The target is an acylphosphatase from Leuconostoc: MKAIEVDVFGLVQGVGFRWFAQRTAQQHNIVGWVSNQTDGSVKIHAQGSQSDLIDFLSVLEKGPGFYSRVDKVITTNIPLFETNDFAIRG

The starting binder is an antibody Fv: VH: QVHLQQSGAELLRPGTSVKMSCKASGYTSTNSFMGWTKQRPGHGLEWIGDINMFFLGANYNEKFKGKATLTADKSSSTAYMQFSSLTSEDSAIYYCARGGESESAYFAMQYWGQGTSVTVSS VL: DIILTQDELSNPVTSGESVSISCRSSKSVRQILGVDLLNWFLQRPGQSPQLLIYLASNRASGVSDRFSGSGSGTDFTLEISRVKAEDVGVYYCQQRDRVTYTFGGGTKLEIK

This is the structural model for those sequences.
Amino acid sequence: MKAIEVDVFGLVQGVGFRWFAQRTAQQHNIVGWVSNQTDGSVKIHAQGSQSDLIDFLSVLEKGPGFYSRVDKVITTNIPLFETNDFAIRG
Amino acid sequence: QVHLQQSGAELLRPGTSVKMSCKASGYTSTNSFMGWTKQRPGHGLEWIGDINMFFLGANYNEKFKGKATLTADKSSSTAYMQFSSLTSEDSAIYYCARGGESESAYFAMQYWGQGTSVTVSS
Amino acid sequence: DIILTQDELSNPVTSGESVSISCRSSKSVRQILGVDLLNWFLQRPGQSPQLLIYLASNRASGVSDRFSGSGSGTDFTLEISRVKAEDVGVYYCQQRDRVTYTFGGGTKLEIK
């Protein structure tokens, strides 16, 4: 089990990206949360196995399509946390 | 047992368009992407693009933007690829491919269709 | 744009030999969490491609342990031990950048 903070930059707010992240996390057994940031980026806390996190990030980089565009994804290791779902925050 | 079934061979005239299909069955996972690959006779493999079967967003090889259009029907688990303005260079076998059901090969193309042969008469 | 170059094998191989197939990338292959996004496929005559190796070194489900992948960055190798008649075909490496996939030109394996 590994936990990461993910910062997603680009055209990622107001385009269904947080819902896309939540569904992708559910598909890959990822727990945590996703939130819009005031600078226009999206922040994610994600916890799962190494292979599940690789799959999760690889899907996020493609984005949901349409008017969205993922320009940059930055990951940082964080301490493990306790939760049983993947929530959309503000 | 995952299976990708592609539509039958096409013989077409230059300047026309074609729409081919790829139907997935046997899936128990939520792997959402269907990819498309071109192979001309005697040549290697060339990625065209892929489509998210759930969110319906598509990504394209720049070479095929404006040429290929990827769509999908979630309810029938069927992906489509349409090519416009056909030329003899479009004569090829076109494969659909999809990632694995588990964490072993999700973003790799583990399952492949049988290919659709397209022939554009000169 | 990233270009994957695969060398030709100079001669058909003898059944039972080991063979190495190279894949060189014009730029470092993208990593996610330290793992290179480099895959290997076999296309046997008249067949669709078959995934052999993903993430540079992991064997796909059902693939013989005679196949192994190695390398990082710009230089990757597929090793095939105890080559059999069923291994005849064209081997492709494939990379994924952020969104786009590219294939190498292929390496044909023939048995004499």

The site covers two helical stretches of the target, Trp19 to His28 and Gln50 to Lys62, with the loop around Pro64 and nearby strand residues such as Ile4 and Thr75. Binder residues and swaps are marked HC (heavy chain) or LC (light chain), and unmarked residues are the target's. Numbering is sequential along each chain. Every structure and effect described here is computed, not measured.

Problem 1. HC Phe33 in CDR-H1 rests on Val59 and Lys62, and LC Leu33 in CDR-L1 on Leu53, Ile54, Leu57 and Thr75. What do HC F33Y and LC L33Y do together?

Solution. The modelled interface deteriorates sharply, and the starting design stays. No reliable pose emerges. Added bulk or a buried hydroxyl may suit these largely nonpolar patches poorly, but either swap could be responsible.

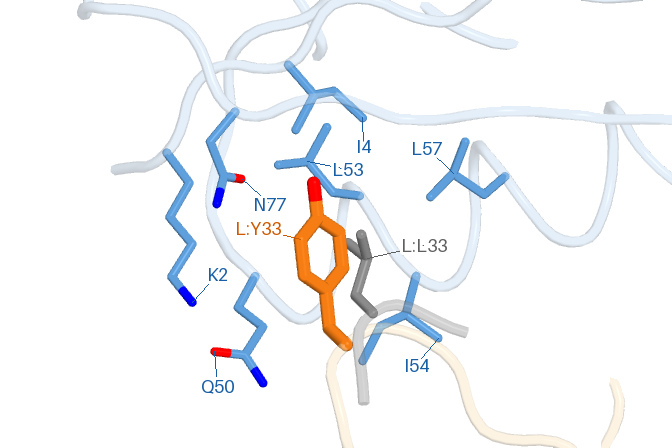
LC L33Y near Leu53, Ile54 and Leu57, with old side chains gray, new ones orange and target residues blue. In every panel, a dashed line is a polar contact in that particular model; only those that persist from model to model count as bonds in the text.

Problem 2. HC Phe107 in CDR-H3 only grazes Ile54, Asp55 and Ser58. How does HC F107L fare?

Solution. The swap is computed to be favorable and gives the current lead. Leucine packs against Ser58 and Lys62, probably fitting the helix surface better than the ring. LC Arg96 also loses its close approach to Lys62, which may ease repulsion between positive charges.

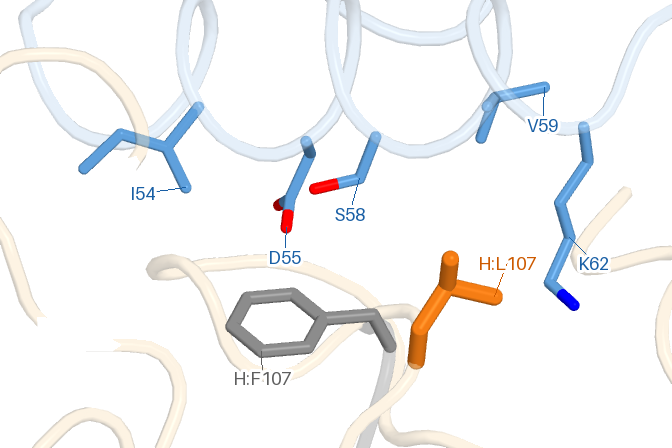
HC F107L beside Asp55, Ser58 and Lys62.

Problem 3. In CDR-H3, HC Glu103 brushes Ser51 and Asp55, while HC Ser104 makes a backbone hydrogen bond to Asp55. What follows from HC E103P with HC S104G?

Solution. The modelled interface improves, and both swaps are carried forward. Proline makes only light contact, now including Asp52, and glycine keeps the backbone bond. Removing a negative charge near two aspartates may help, as may a different loop shape.

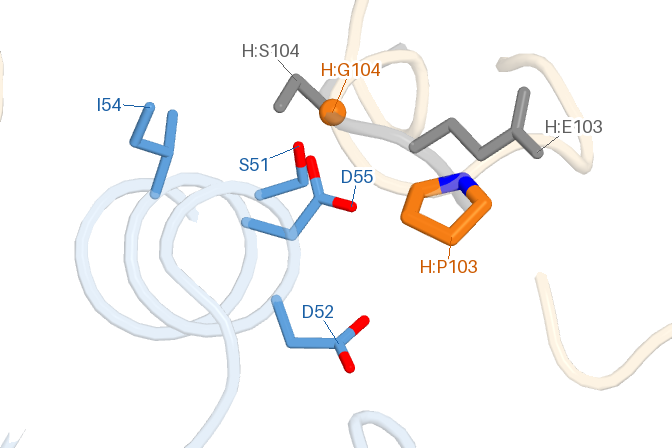
HC E103P and HC S104G near Ser51, Asp52 and Asp55.

Problem 4. LC Ile32 in CDR-L1 lies against Ile54, Leu57 and Ser58. What is the effect of LC I32D?

Solution. Little change is predicted, so the current lead stands. Aspartate hydrogen-bonds to Thr75 in place of the old packing. Elsewhere, HC Gly57 gains a backbone bond with Pro64 and LC Arg30 loses its salt bridge to Glu61. Gains and losses apparently balance.

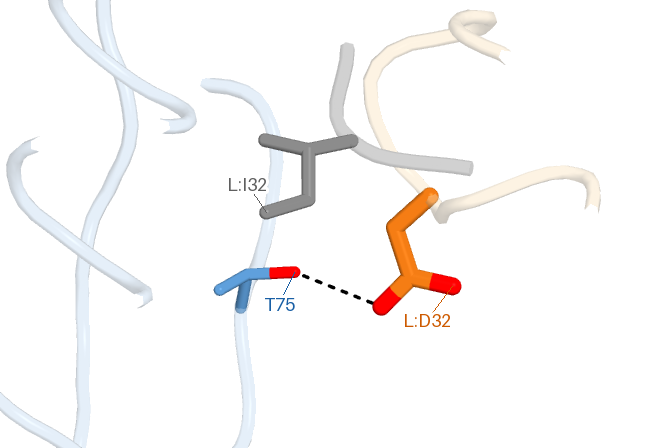
LC I32D beside Thr75, with the old binder laid onto the new pose.

Problem 5. HC Leu107 contacts Ser58 and Lys62, and LC Arg30 in CDR-L1 forms a salt bridge with Glu61. What about HC L107R with LC R30Q?

Solution. The modelled interface holds about level, and neither swap is kept. Arginine preserves the packing and bonds to the Ser58 backbone, while glutamine hydrogen-bonds to Glu61. Each seems an adequate substitute, though opposing effects could cancel.

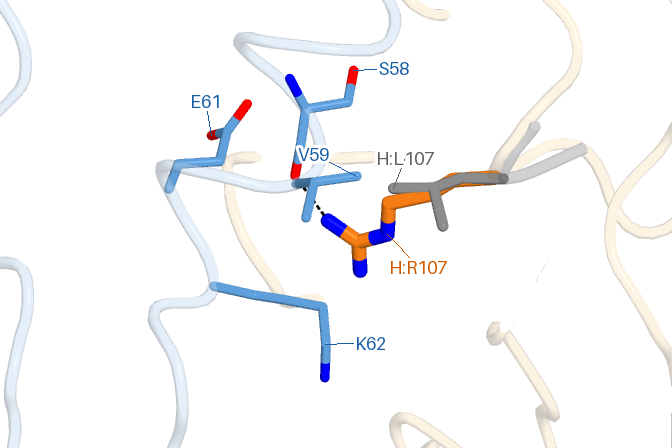
HC L107R among Ser58, Val59, Glu61 and Lys62.

Problem 6. HC Phe55 in CDR-H2 sits against Trp19, Phe20 and Arg23. HC Tyr106 in CDR-H3 touches His28, Asp55 and Val59. How do HC F55W and HC Y106L perform?

Solution. The pair is computed to be roughly neutral and is set aside. Tryptophan extends to Pro64, while leucine loses Val59 but retains the backbone bond to Asp55. Extra contact in one place may offset less in the other.

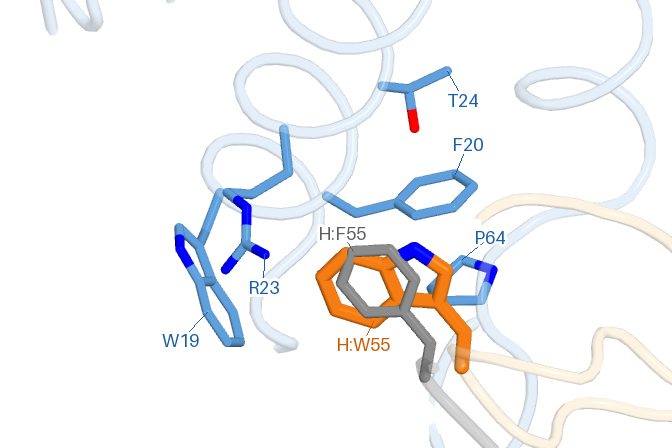
HC F55W with Trp19, Phe20, Arg23 and Pro64.

Problem 7. LC Arg30 pairs with Glu61. LC Arg98 in CDR-L3 leans on Glu61 and Val70 and bonds to the Val70 backbone. What comes of LC R30Y with LC R98G?

Solution. This trial is predicted to stabilize the complex and becomes the current lead. Tyrosine both packs against Glu61 and hydrogen-bonds to it, while glycine makes only glancing contacts. Shedding two long, flexible, charged side chains may reduce the cost of ordering and burying them, but their contributions cannot be separated.

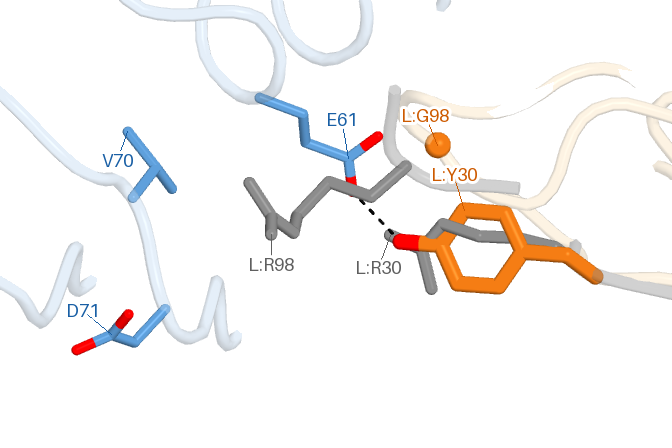
LC R98G and LC R30Y near Glu61, Val70 and Asp71.

Problem 8. HC Gly104 bonds to Asp55 through its backbone, and HC Leu107 meets Ser58 and Lys62. What happens with HC G104S and HC L107R?

Solution. The modelled interface deteriorates severely, and both are dropped. The new residues merely skim Asp55, losing those contacts, and HC Phe33 leaves Val59. The arginine was tolerated in trial 5, so suspicion falls on serine or on the combination.

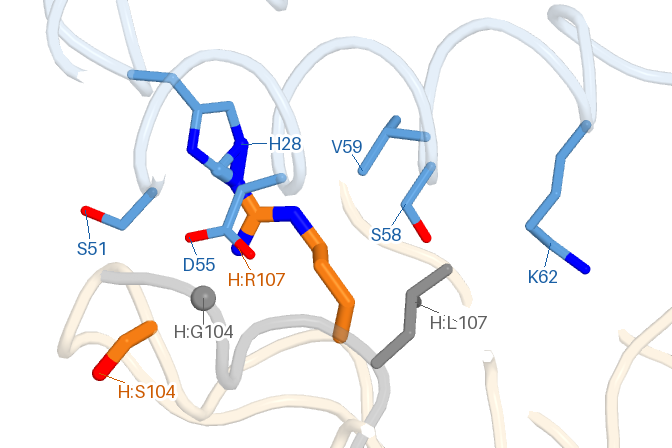
HC L107R and HC G104S near Asp55, Ser58 and Lys62.

Problem 9. HC Asp50 in CDR-H2 forms a salt bridge with Lys62, and HC Gly104 has its backbone bond to Asp55. How does HC D50E with HC G104S compare?

Solution. The pair is computed to be strongly unfavorable and is discarded. Both interactions survive, and glutamate adds packing on Lys62, although LC Val99 loses its backbone bond to that lysine. The contacts hardly explain so large a drop. Serine is common to this trial and the previous one. It served beside the original HC Glu103, so perhaps the loop prefers glycine once HC Pro103 is present.

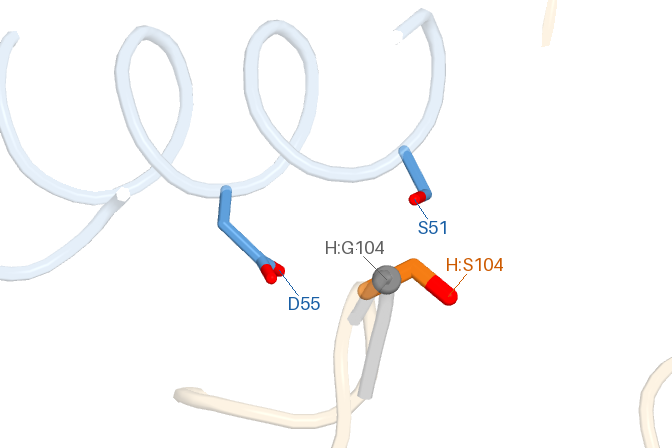
HC G104S beside Ser51 and Asp55.

Problem 10. HC Asn31 in CDR-H1 lightly touches Gln27, and HC Gly104 bonds to Asp55. What do HC N31Y and HC G104N bring?

Solution. They are expected to hurt, leaving the current lead in place. Tyrosine gains packing on Arg23 and Gln27, and asparagine reaches Ser51 while keeping the backbone bond. However, HC Tyr106 loses its own bond to Asp55. A side chain at HC 104 may again disturb the loop, though the tyrosine swap could contribute.

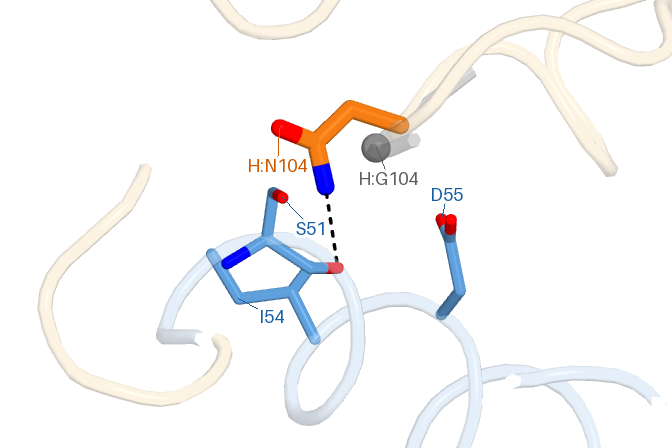
HC G104N near Ser51, Ile54 and Asp55.

Problem 11. HC Leu56 in CDR-H2 grazes Phe66. HC Tyr106 now hydrogen-bonds to Gln27 besides contacting His28, Asp55 and Val59. What results from HC L56G with HC Y106F?

Solution. The prediction barely moves, and neither is adopted. Glycine stays in slight contact with Phe66. Phenylalanine loses Gln27 but preserves the other contacts, suggesting that the hydroxyl is dispensable, although new CDR-H1 bonds to Arg23 and Thr24 may compensate.

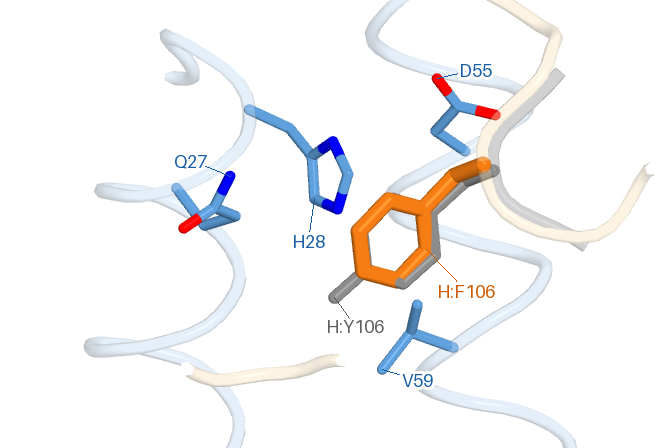
HC Y106F among Gln27, His28, Asp55 and Val59.

Problem 12. HC Thr30 in CDR-H1 makes a backbone hydrogen bond to Gln27. What does HC T30Y do?

Solution. It is expected neither to help nor to hurt, so threonine stays. Tyrosine only brushes Arg23 and Gln27, and the bond disappears. This position probably contributes little.

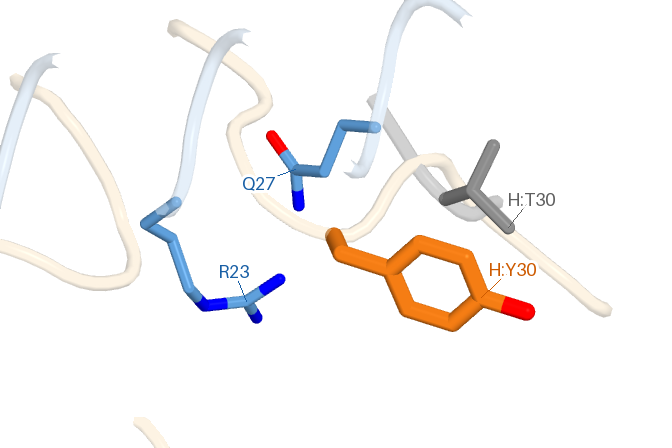
HC T30Y near Arg23 and Gln27.

Problem 13. LC Tyr30 packs against Glu61 and hydrogen-bonds to it. How does LC Y30P turn out?

Solution. The modelled interface is about as good as before, and tyrosine is retained. Proline has no lasting target contact, while LC Leu33 regains Ile54. The Glu61 contact therefore looks optional, so the gain in trial 7 may owe more to removing arginine than to adding tyrosine.

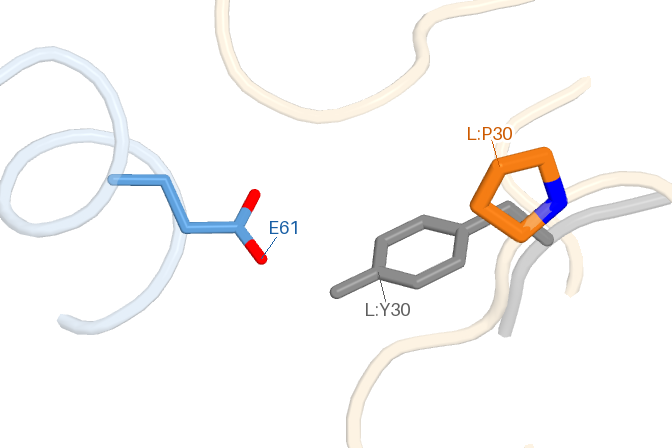
LC Y30P near Glu61.

Problem 14. HC Pro103 skims Ser51, Asp52 and Asp55, and HC Leu107 rests on Ser58 and Lys62. What is the outcome of HC P103M with HC L107P?

Solution. The swaps are predicted to destabilize the complex and are not kept. Methionine makes little contact, and the new proline reaches Ser58 but not Lys62. HC Tyr106 also loses His28, and HC Phe33 loses Val59. Moving the proline may reshape CDR-H3 and unsettle its neighbors.

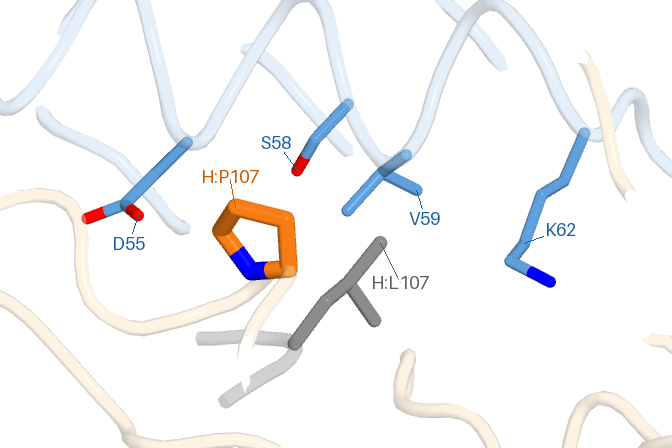
HC L107P near Asp55, Ser58, Val59 and Lys62.

Problem 15. In CDR-H2, HC Phe55 contacts Trp19, Phe20 and Arg23, and HC Asn59 bonds to the Lys62 backbone. What do HC F55W and HC N59Y change?

Solution. The computed effect is negligible, and the current lead remains. Tryptophan again reaches Pro64. Tyrosine packs on Lys62 and bonds to the backbones of Lys62 and Gly63, but HC Phe33 loses Val59. Larger rings seem to be accommodated without a net benefit.

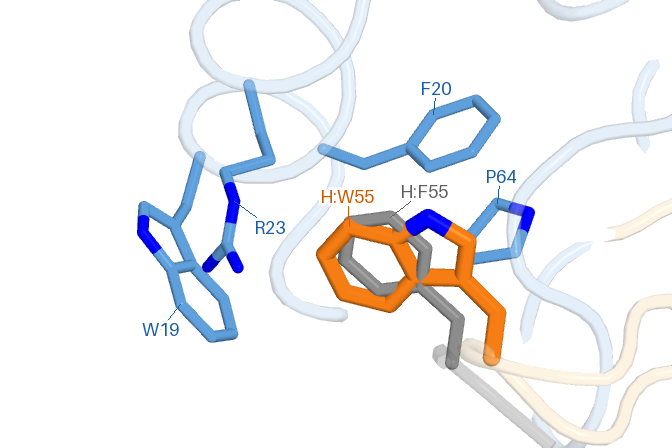
HC F55W against Trp19, Phe20, Arg23 and Pro64.

The best design comes from trial 7 and carries HC E103P, HC S104G, HC F107L, LC R30Y and LC R98G. Its interface is modelled with confidence and predicted to be far better than the starting one.

Its sequence is: VH: QVHLQQSGAELLRPGTSVKMSCKASGYTSTNSFMGWTKQRPGHGLEWIGDINMFFLGANYNEKFKGKATLTADKSSSTAYMQFSSLTSEDSAIYYCARGGESPGAYLAMQYWGQGTSVTVSS VL: DIILTQDELSNPVTSGESVSISCRSSKSVYQILGVDLLNWFLQRPGQSPQLLIYLASNRASGVSDRFSGSGSGTDFTLEISRVKAEDVGVYYCQQRDGVTYTFGGGTKLEIK

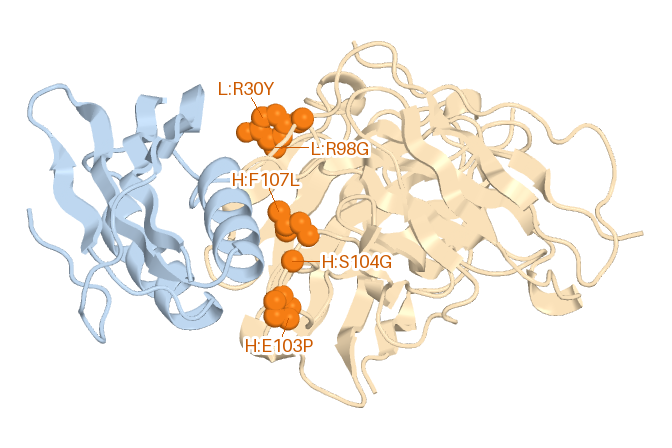
The final complex, with the target pale blue, the binder pale orange and side chains that differ from the start as orange spheres.

The predictions favor a binder that covers the helix from Gln50 to Lys62 with nonpolar side chains and a few polar anchors. LC Ile32, LC Leu33 and LC Val35 share the patch of Leu53, Ile54 and Leu57, while HC Phe33 covers Val59. Lys62 is a hub, met by the acidic HC Asp50, by hydrogen bonds from HC Asn59 and LC Val99, and by HC Leu107, which is preferred to phenylalanine. In CDR-H3, the favored loop pairs HC Pro103 with HC Gly104 beside Asp55.

An aromatic residue at HC 55 suits Trp19, Phe20 and Arg23, and another at HC 106 suits His28 and Val59. Near Glu61, the predictions favor uncharged residues at LC 30 and LC 98 over the original two arginines, while HC 30 and LC 30 tolerate quite different side chains. They disfavor tyrosines at both HC 33 and LC 33, moving the CDR-H3 proline, and every tested combination that replaces HC Gly104. Extra contacts alone do not reliably improve the modelled interface.